The target is a BMC domain-containing protein from a Myxococcales bacterium.

Target sequence: MAEDAPALAALEIGSIARGVSVVDALVKRAEVRLLRSDPVSPGKLLLVFVGGEAEVFESLAAAEEVAGTELLDRLLLPFVHREVVAALDGVDRPPVNDALGILEMKTATATILAADAALKMAEVHLVALHLARGIGGKGYIVFTGTHDSVEASLEAGDAAVAPELRAGYELIARPHPDLDWALGRL

Starting nanobody, numbered sequentially along the chain: QVQLVESGGGLVQAGGSLRLSCTASGRTPSIVITAWFRQAPGKERDRVSAITWSRGTTWYHDSVKGRFTISRDNAKNTVYLQMNSLKPEDTAVYYCAADPNDAFGTGTGYDYWGQGTQVTVSS

All structures and effects on binding are computed rather than measured, reflecting how a structure prediction model judges the interface.

The first design places G107L in CDR3 and gives a predicted loss. G107 has no stable contact with the target, and the leucine variant cannot be placed reliably, so contacts do not explain the result. The loop may need the backbone freedom of glycine.

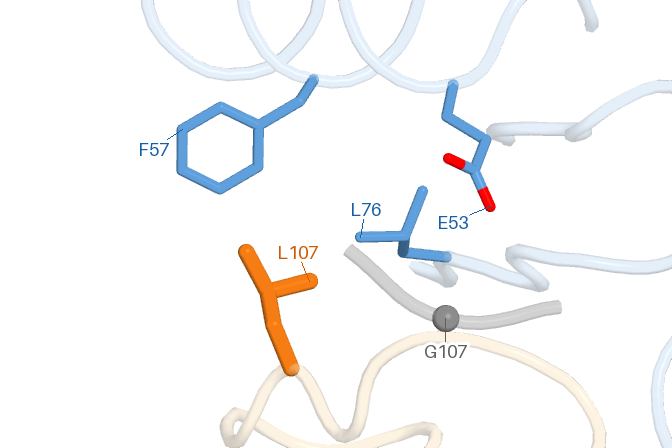
G107L overlaid on the earlier pose near target E53, F57 and L76, with the old side chain gray, the new one orange and target residues blue. These views use one predicted model apiece and draw its polar contacts as dashes; some don't hold up in repeat predictions, and the text doesn't count them.

Combining T52P in CDR2 with F104M in CDR3 weakens the modelled interaction. In the starting design, T52 rests against target M121 and A156, and F104 against target R74. The variant's binding mode is uncertain. Proline could distort CDR2, but the two effects are not separated.

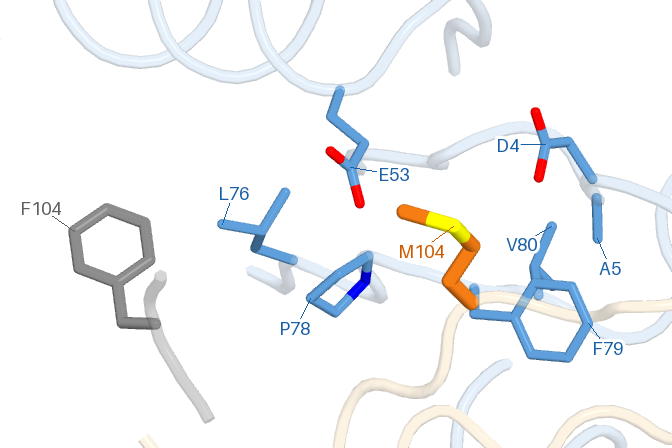
F104M overlaid on the earlier pose, with target L76, P78 and F79.

T58W, in CDR2, is expected to hurt. The threonine only grazes target M121 and A152, and no dependable complex emerges with tryptophan. A large ring may be hard to accommodate at this margin of the interface.

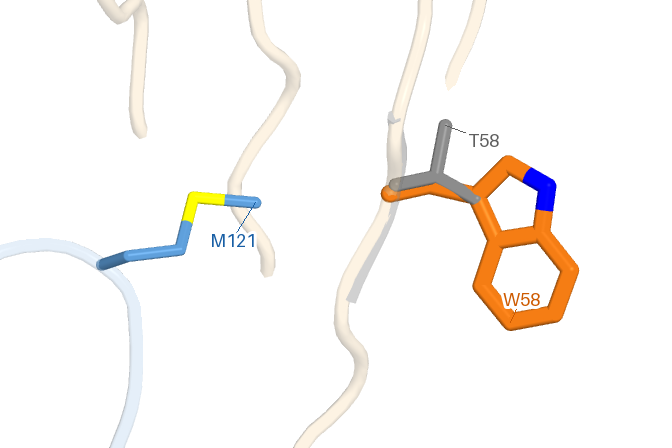
T58W beside target M121.

With T52F in CDR2 and T108V in CDR3, predicted affinity decreases. T108 has no consistent partner, whereas T52 lies against target M121 and A156. Crowding by phenylalanine is plausible, although the pose is unresolved and the valine may contribute.

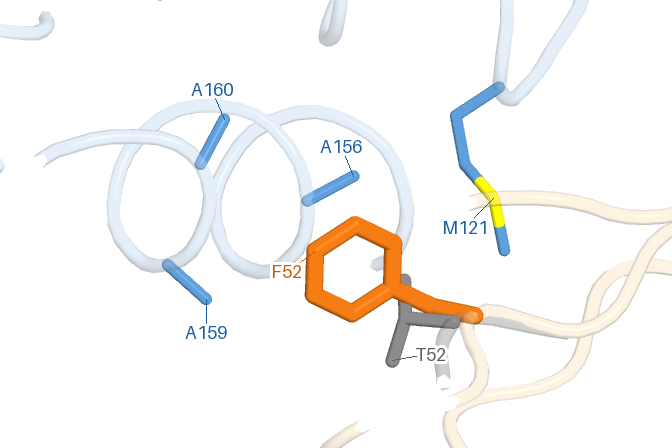
T52F with target M121, A156, A159 and A160.

The CDR2 pair R55I and T57M is predicted to bind more weakly. R55 forms salt bridges with target E155 and D158, and T57 hydrogen-bonds to the same E155. The new contacts are uncertain, but neither hydrophobic side chain can supply those polar bonds, which suggests a poor match to this acidic stretch.

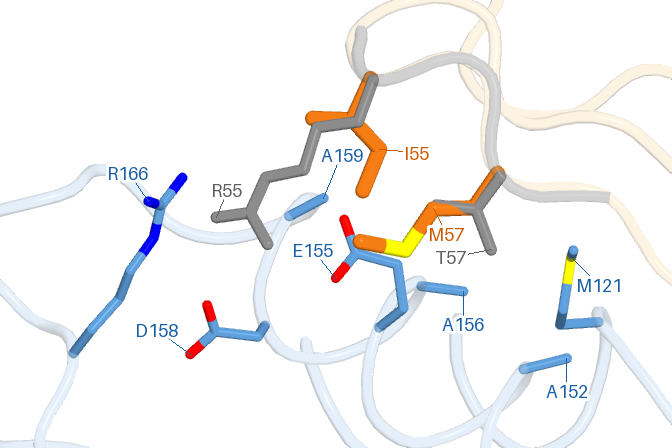
R55I and T57M overlaid on the earlier pose, with target A152, E155, D158 and R166.

Together, I33T in CDR1 and F104D and G105S in CDR3 produce a predicted loss. I33 makes nonpolar contact with target A117 and M121, F104 meets target R74, and G105 has no regular partner. Making two hydrophobic residues polar may cost packing, but without a reliable pose no single cause stands out.

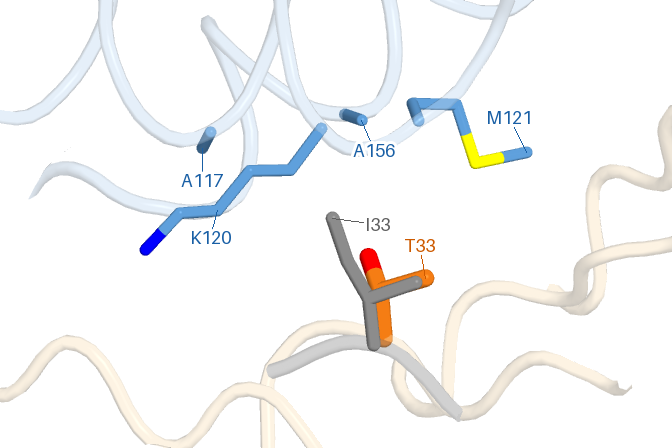
I33T with target A117, K120, M121 and A156.

I33L, S54R and N101T alter one residue in each CDR, and the modelled interaction gets weaker. I33 sits against target A117 and M121, while S54 only brushes target A159 and N101 skims the surface around target L113. The variant has no well-defined placement, leaving the loss unexplained.

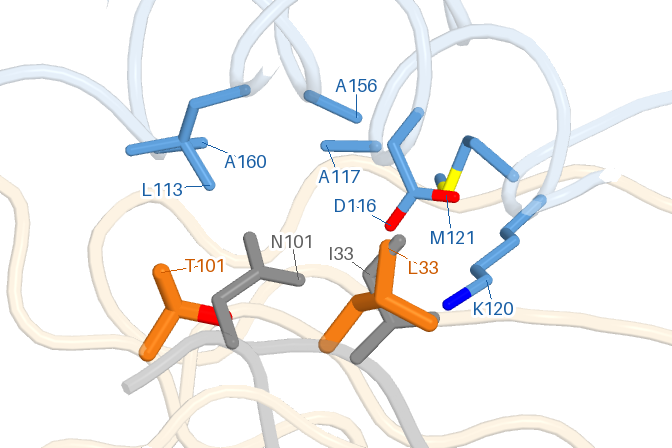
I33L and N101T with target L113, A117, M121 and A160.

The CDR3 charge reversal D99R lowers predicted affinity. D99 lies unfavorably close to target D116 but forms a salt bridge with target K120. Arginine may simply exchange one repulsion for another beside this mixed pair of charges, though its position cannot be established.

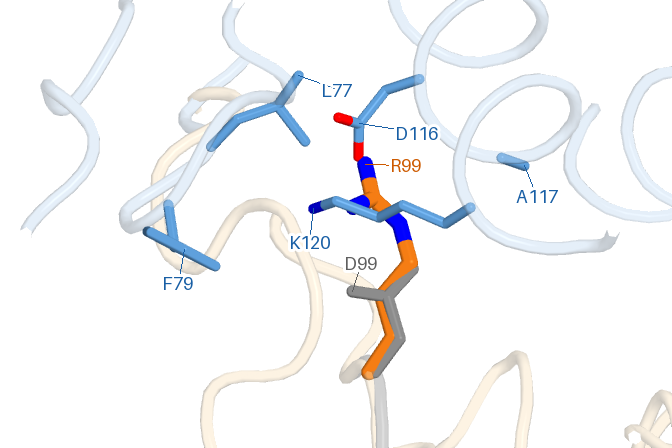
D99R overlaid on the earlier pose, with target D116, A117 and K120.

A50S, in CDR2, gives a predicted gain. Serine keeps the contact that alanine makes with target M121 and adds a hydrogen bond to that residue's backbone. The hydroxyl appears to satisfy a polar group with little added bulk. This design replaces the start as the running best.

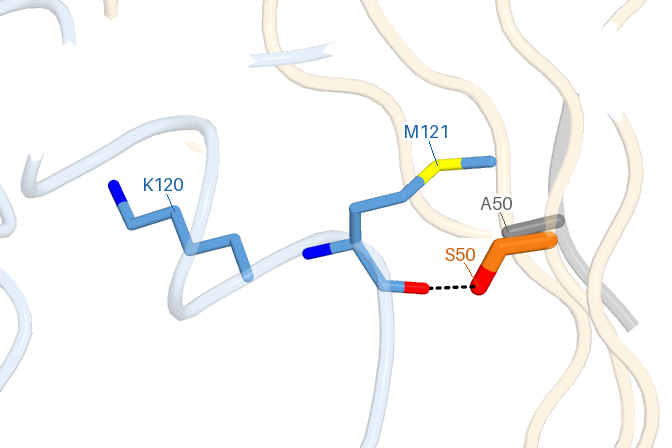
A50S with target K120 and M121.

Adding T52H to the running best causes a large predicted loss. The threonine's fit against target M121 and A156 gives way to an uncertain binding mode. This isolated substitution, consistent with the proline and phenylalanine designs, suggests that the site suits a small residue and tolerates rings poorly.

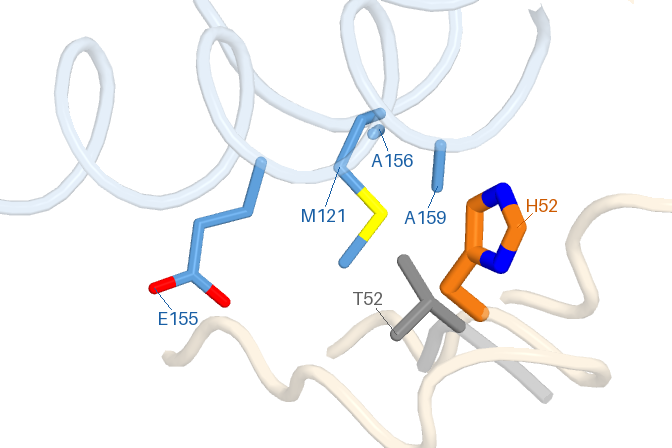
T52H with target M121, E155, A156 and A159.

G105L and T106G, neighbors in CDR3, are expected to hurt. Both original residues lightly touch target R74, and G105 also skims target L75 and L113. Such faint contacts explain little, and the variant cannot be positioned with confidence. A change in loop shape is one possibility.

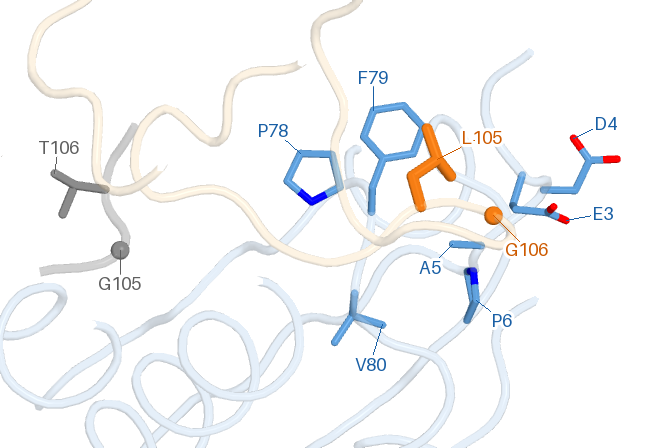
G105L and T106G overlaid on the earlier pose, with target D4, P78 and F79.

With T57V and W59K in CDR2, predicted affinity decreases sharply. T57 hydrogen-bonds to target E155, while W59 covers target A122, E123, S149 and A152 and hydrogen-bonds to that serine. The new pose is unreliable, but valine lacks the hydroxyl and lysine lacks the broad aromatic face, and either could matter.

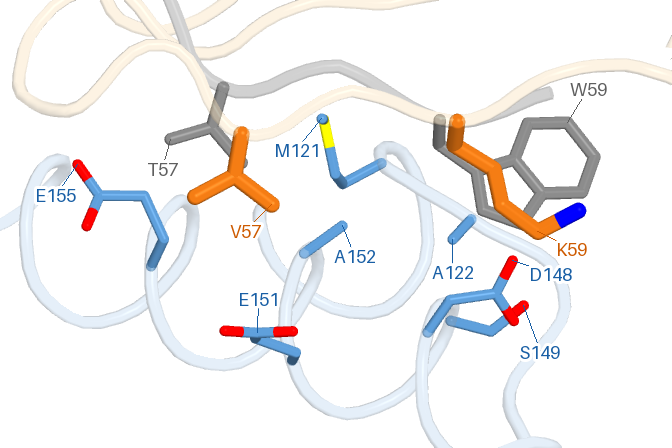
T57V and W59K with target A122, S149, A152 and E155.

F104L leaves predicted affinity about the same. In the running best, this CDR3 phenylalanine lies against target A162 and E164, whereas leucine only grazes target R74. The ring's contacts therefore seem dispensable. The substitution is not carried forward.

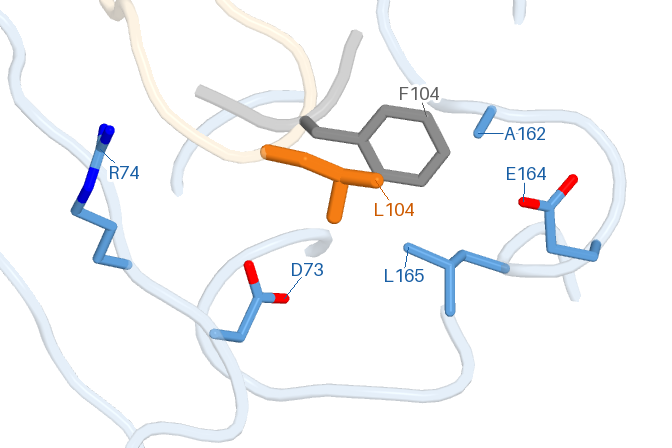
F104L with target R74, A162 and E164.

R55K in CDR2, with D99L and D111M in CDR3, yields a large predicted gain. K55 still touches target E155, but has neither arginine's salt bridge to it nor its proximity to the positive target R166. L99 meets target A117 and removes a negative charge from beside target D116. M111 has no stable partner, whereas D111 touches target F79. Elsewhere, binder T52 gains contact with target E155, binder S54 hydrogen-bonds to it, and binder N101 leaves target L113.

Both aspartates give up salt bridges to target K120, so those bridges are evidently not essential. Relief of repulsion and new nonpolar packing may outweigh them, although no substitution can be credited alone. All three join A50S in the running best.

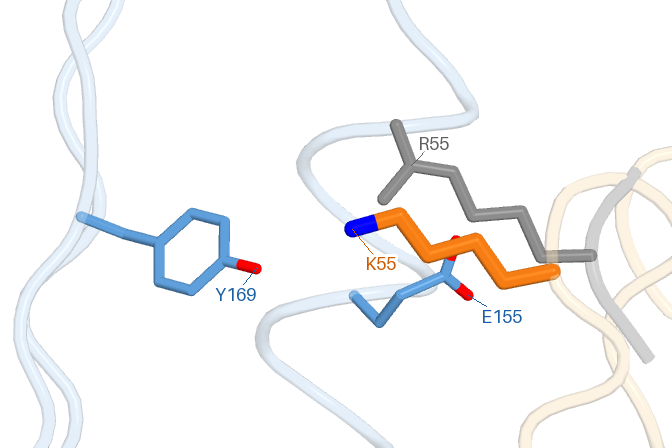
R55K with target E155 and Y169.

G109L, in CDR3, strengthens the modelled interaction. Glycine only brushes target P78, F79 and K120, while leucine rests against target L113 and makes a main-chain hydrogen bond with L76 on a target strand. The side chain may anchor the loop where the two backbones can pair. Binder T57 and the K55 backbone also gain hydrogen bonds to target E155, and binder N101 reaches target A160. The substitution is kept.

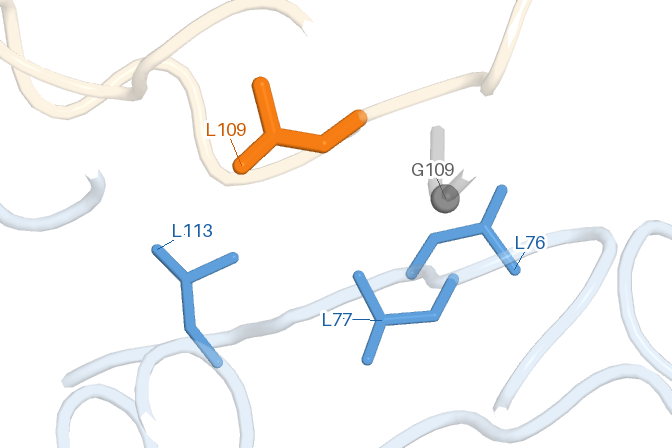
G109L with target L76, L77 and L113, the earlier binder overlaid on the new pose.

The design carrying G107H and M111Q in CDR3 is predicted to bind much more weakly. In the running best, the G107 backbone hydrogen-bonds to target R74 and L76, but histidine merely skims target L76 and L77. Q111 loses methionine's faint contact with target K120. The pose shifts, bringing binder Y110 against that lysine, separating binder N101 and D102 from target A160, and breaking the K55 backbone bond to target E155. Together with G107L, this suggests a need for glycine, although M111Q may contribute.

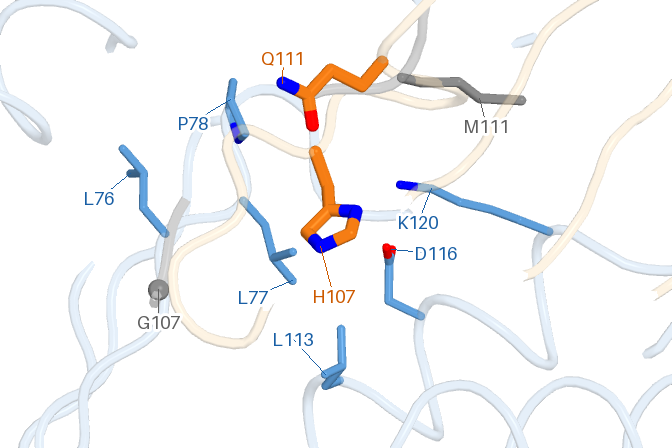
G107H and M111Q with target L76, L77 and K120, the earlier binder overlaid on the new pose.

V32R, in CDR1, is expected to hurt considerably. Valine lies across target A156, A159 and A160, whereas arginine retains only the last and hydrogen-bonds to its backbone. Binder I33 also loses target A117 and A156, and the K55 backbone bond to target E155 disappears. The new hydrogen bond apparently cannot offset the poor fit of a long, charged residue on this alanine-rich helix.

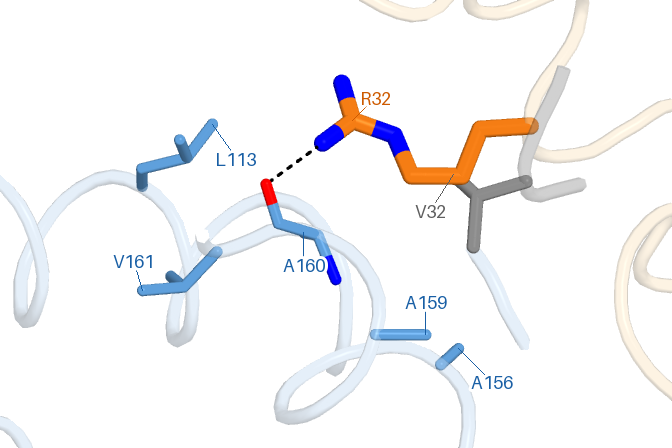
V32R with target A156, A159 and A160.

Pairing I33G in CDR1 with L109W in CDR3 increases predicted affinity. Glycine gives up isoleucine's packing against target A117, M121 and A156, keeping only a light touch on the methionine. Tryptophan preserves the backbone bond to target L76 and the contact with target L113, and extends across target L77, D116, A117 and K120.

Nearby, binder T52 moves from target A156 to A152, T57 reaches target E151, and L99 reaches target K120. Binder V32 loses target A160, and S54 loses its bond to target E155. The broad indole may drive the gain, perhaps with glycine making room, but neither substitution is tested alone. Both are kept.

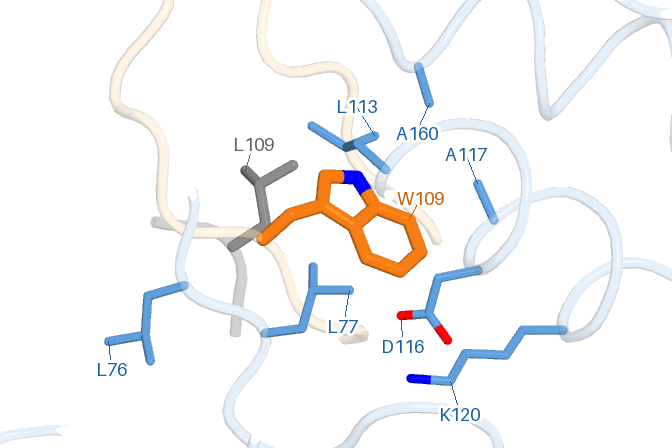
L109W with target L76, L77, L113, D116, A117 and K120.

This design is the best overall, differing from the start by I33G, A50S, R55K, D99L, G109W and D111M. Its interface is modelled with confidence, and it is predicted to bind much more tightly than the starting nanobody.

Final sequence: QVQLVESGGGLVQAGGSLRLSCTASGRTPSIVGTAWFRQAPGKERDRVSSITWSKGTTWYHDSVKGRFTISRDNAKNTVYLQMNSLKPEDTAVYYCAALPNDAFGTGTWYMYWGQGTQVTVSS

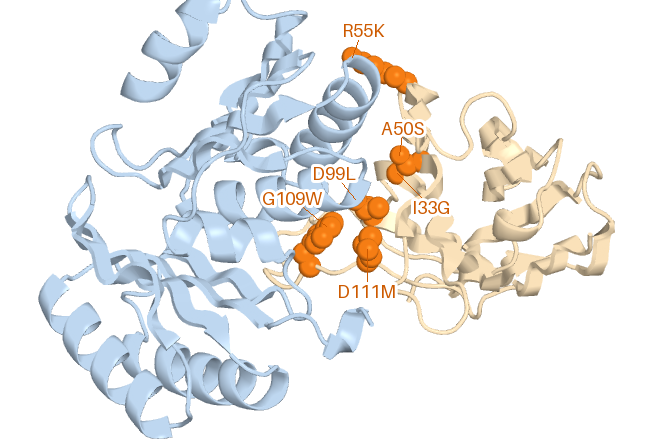
The final complex, with the target pale blue, the binder pale orange and side chains that differ from the start as orange spheres.

Against this target, the predictions favor hydrophobic CDR3 residues over the helix running from target L113 to M121: a large one at binder position 109, and leucine at 99 in the combination tested. They also favor glycine at binder 107, whose backbone joins that of W109 in bonding to target L76. In CDR2, the preference is for small hydroxyl-bearing residues, with S50 bonding to the target M121 backbone and T52 and T57 to target E155. Alongside them, binder W59 provides an aromatic face near target A122 and S149, and V32 a compact nonpolar contact with target A156 and A159.

The predictions disfavor rings at binder position 52, tryptophan at 58, arginine at 32 or 99, bulky replacements for G107, and combinations that remove the T57 hydroxyl or the W59 ring. Binder position 104 tolerates leucine, and 33 can shrink to glycine alongside W109. Overall, close packing and well-placed hydrogen bonds appear to matter more here than keeping the starting salt bridges.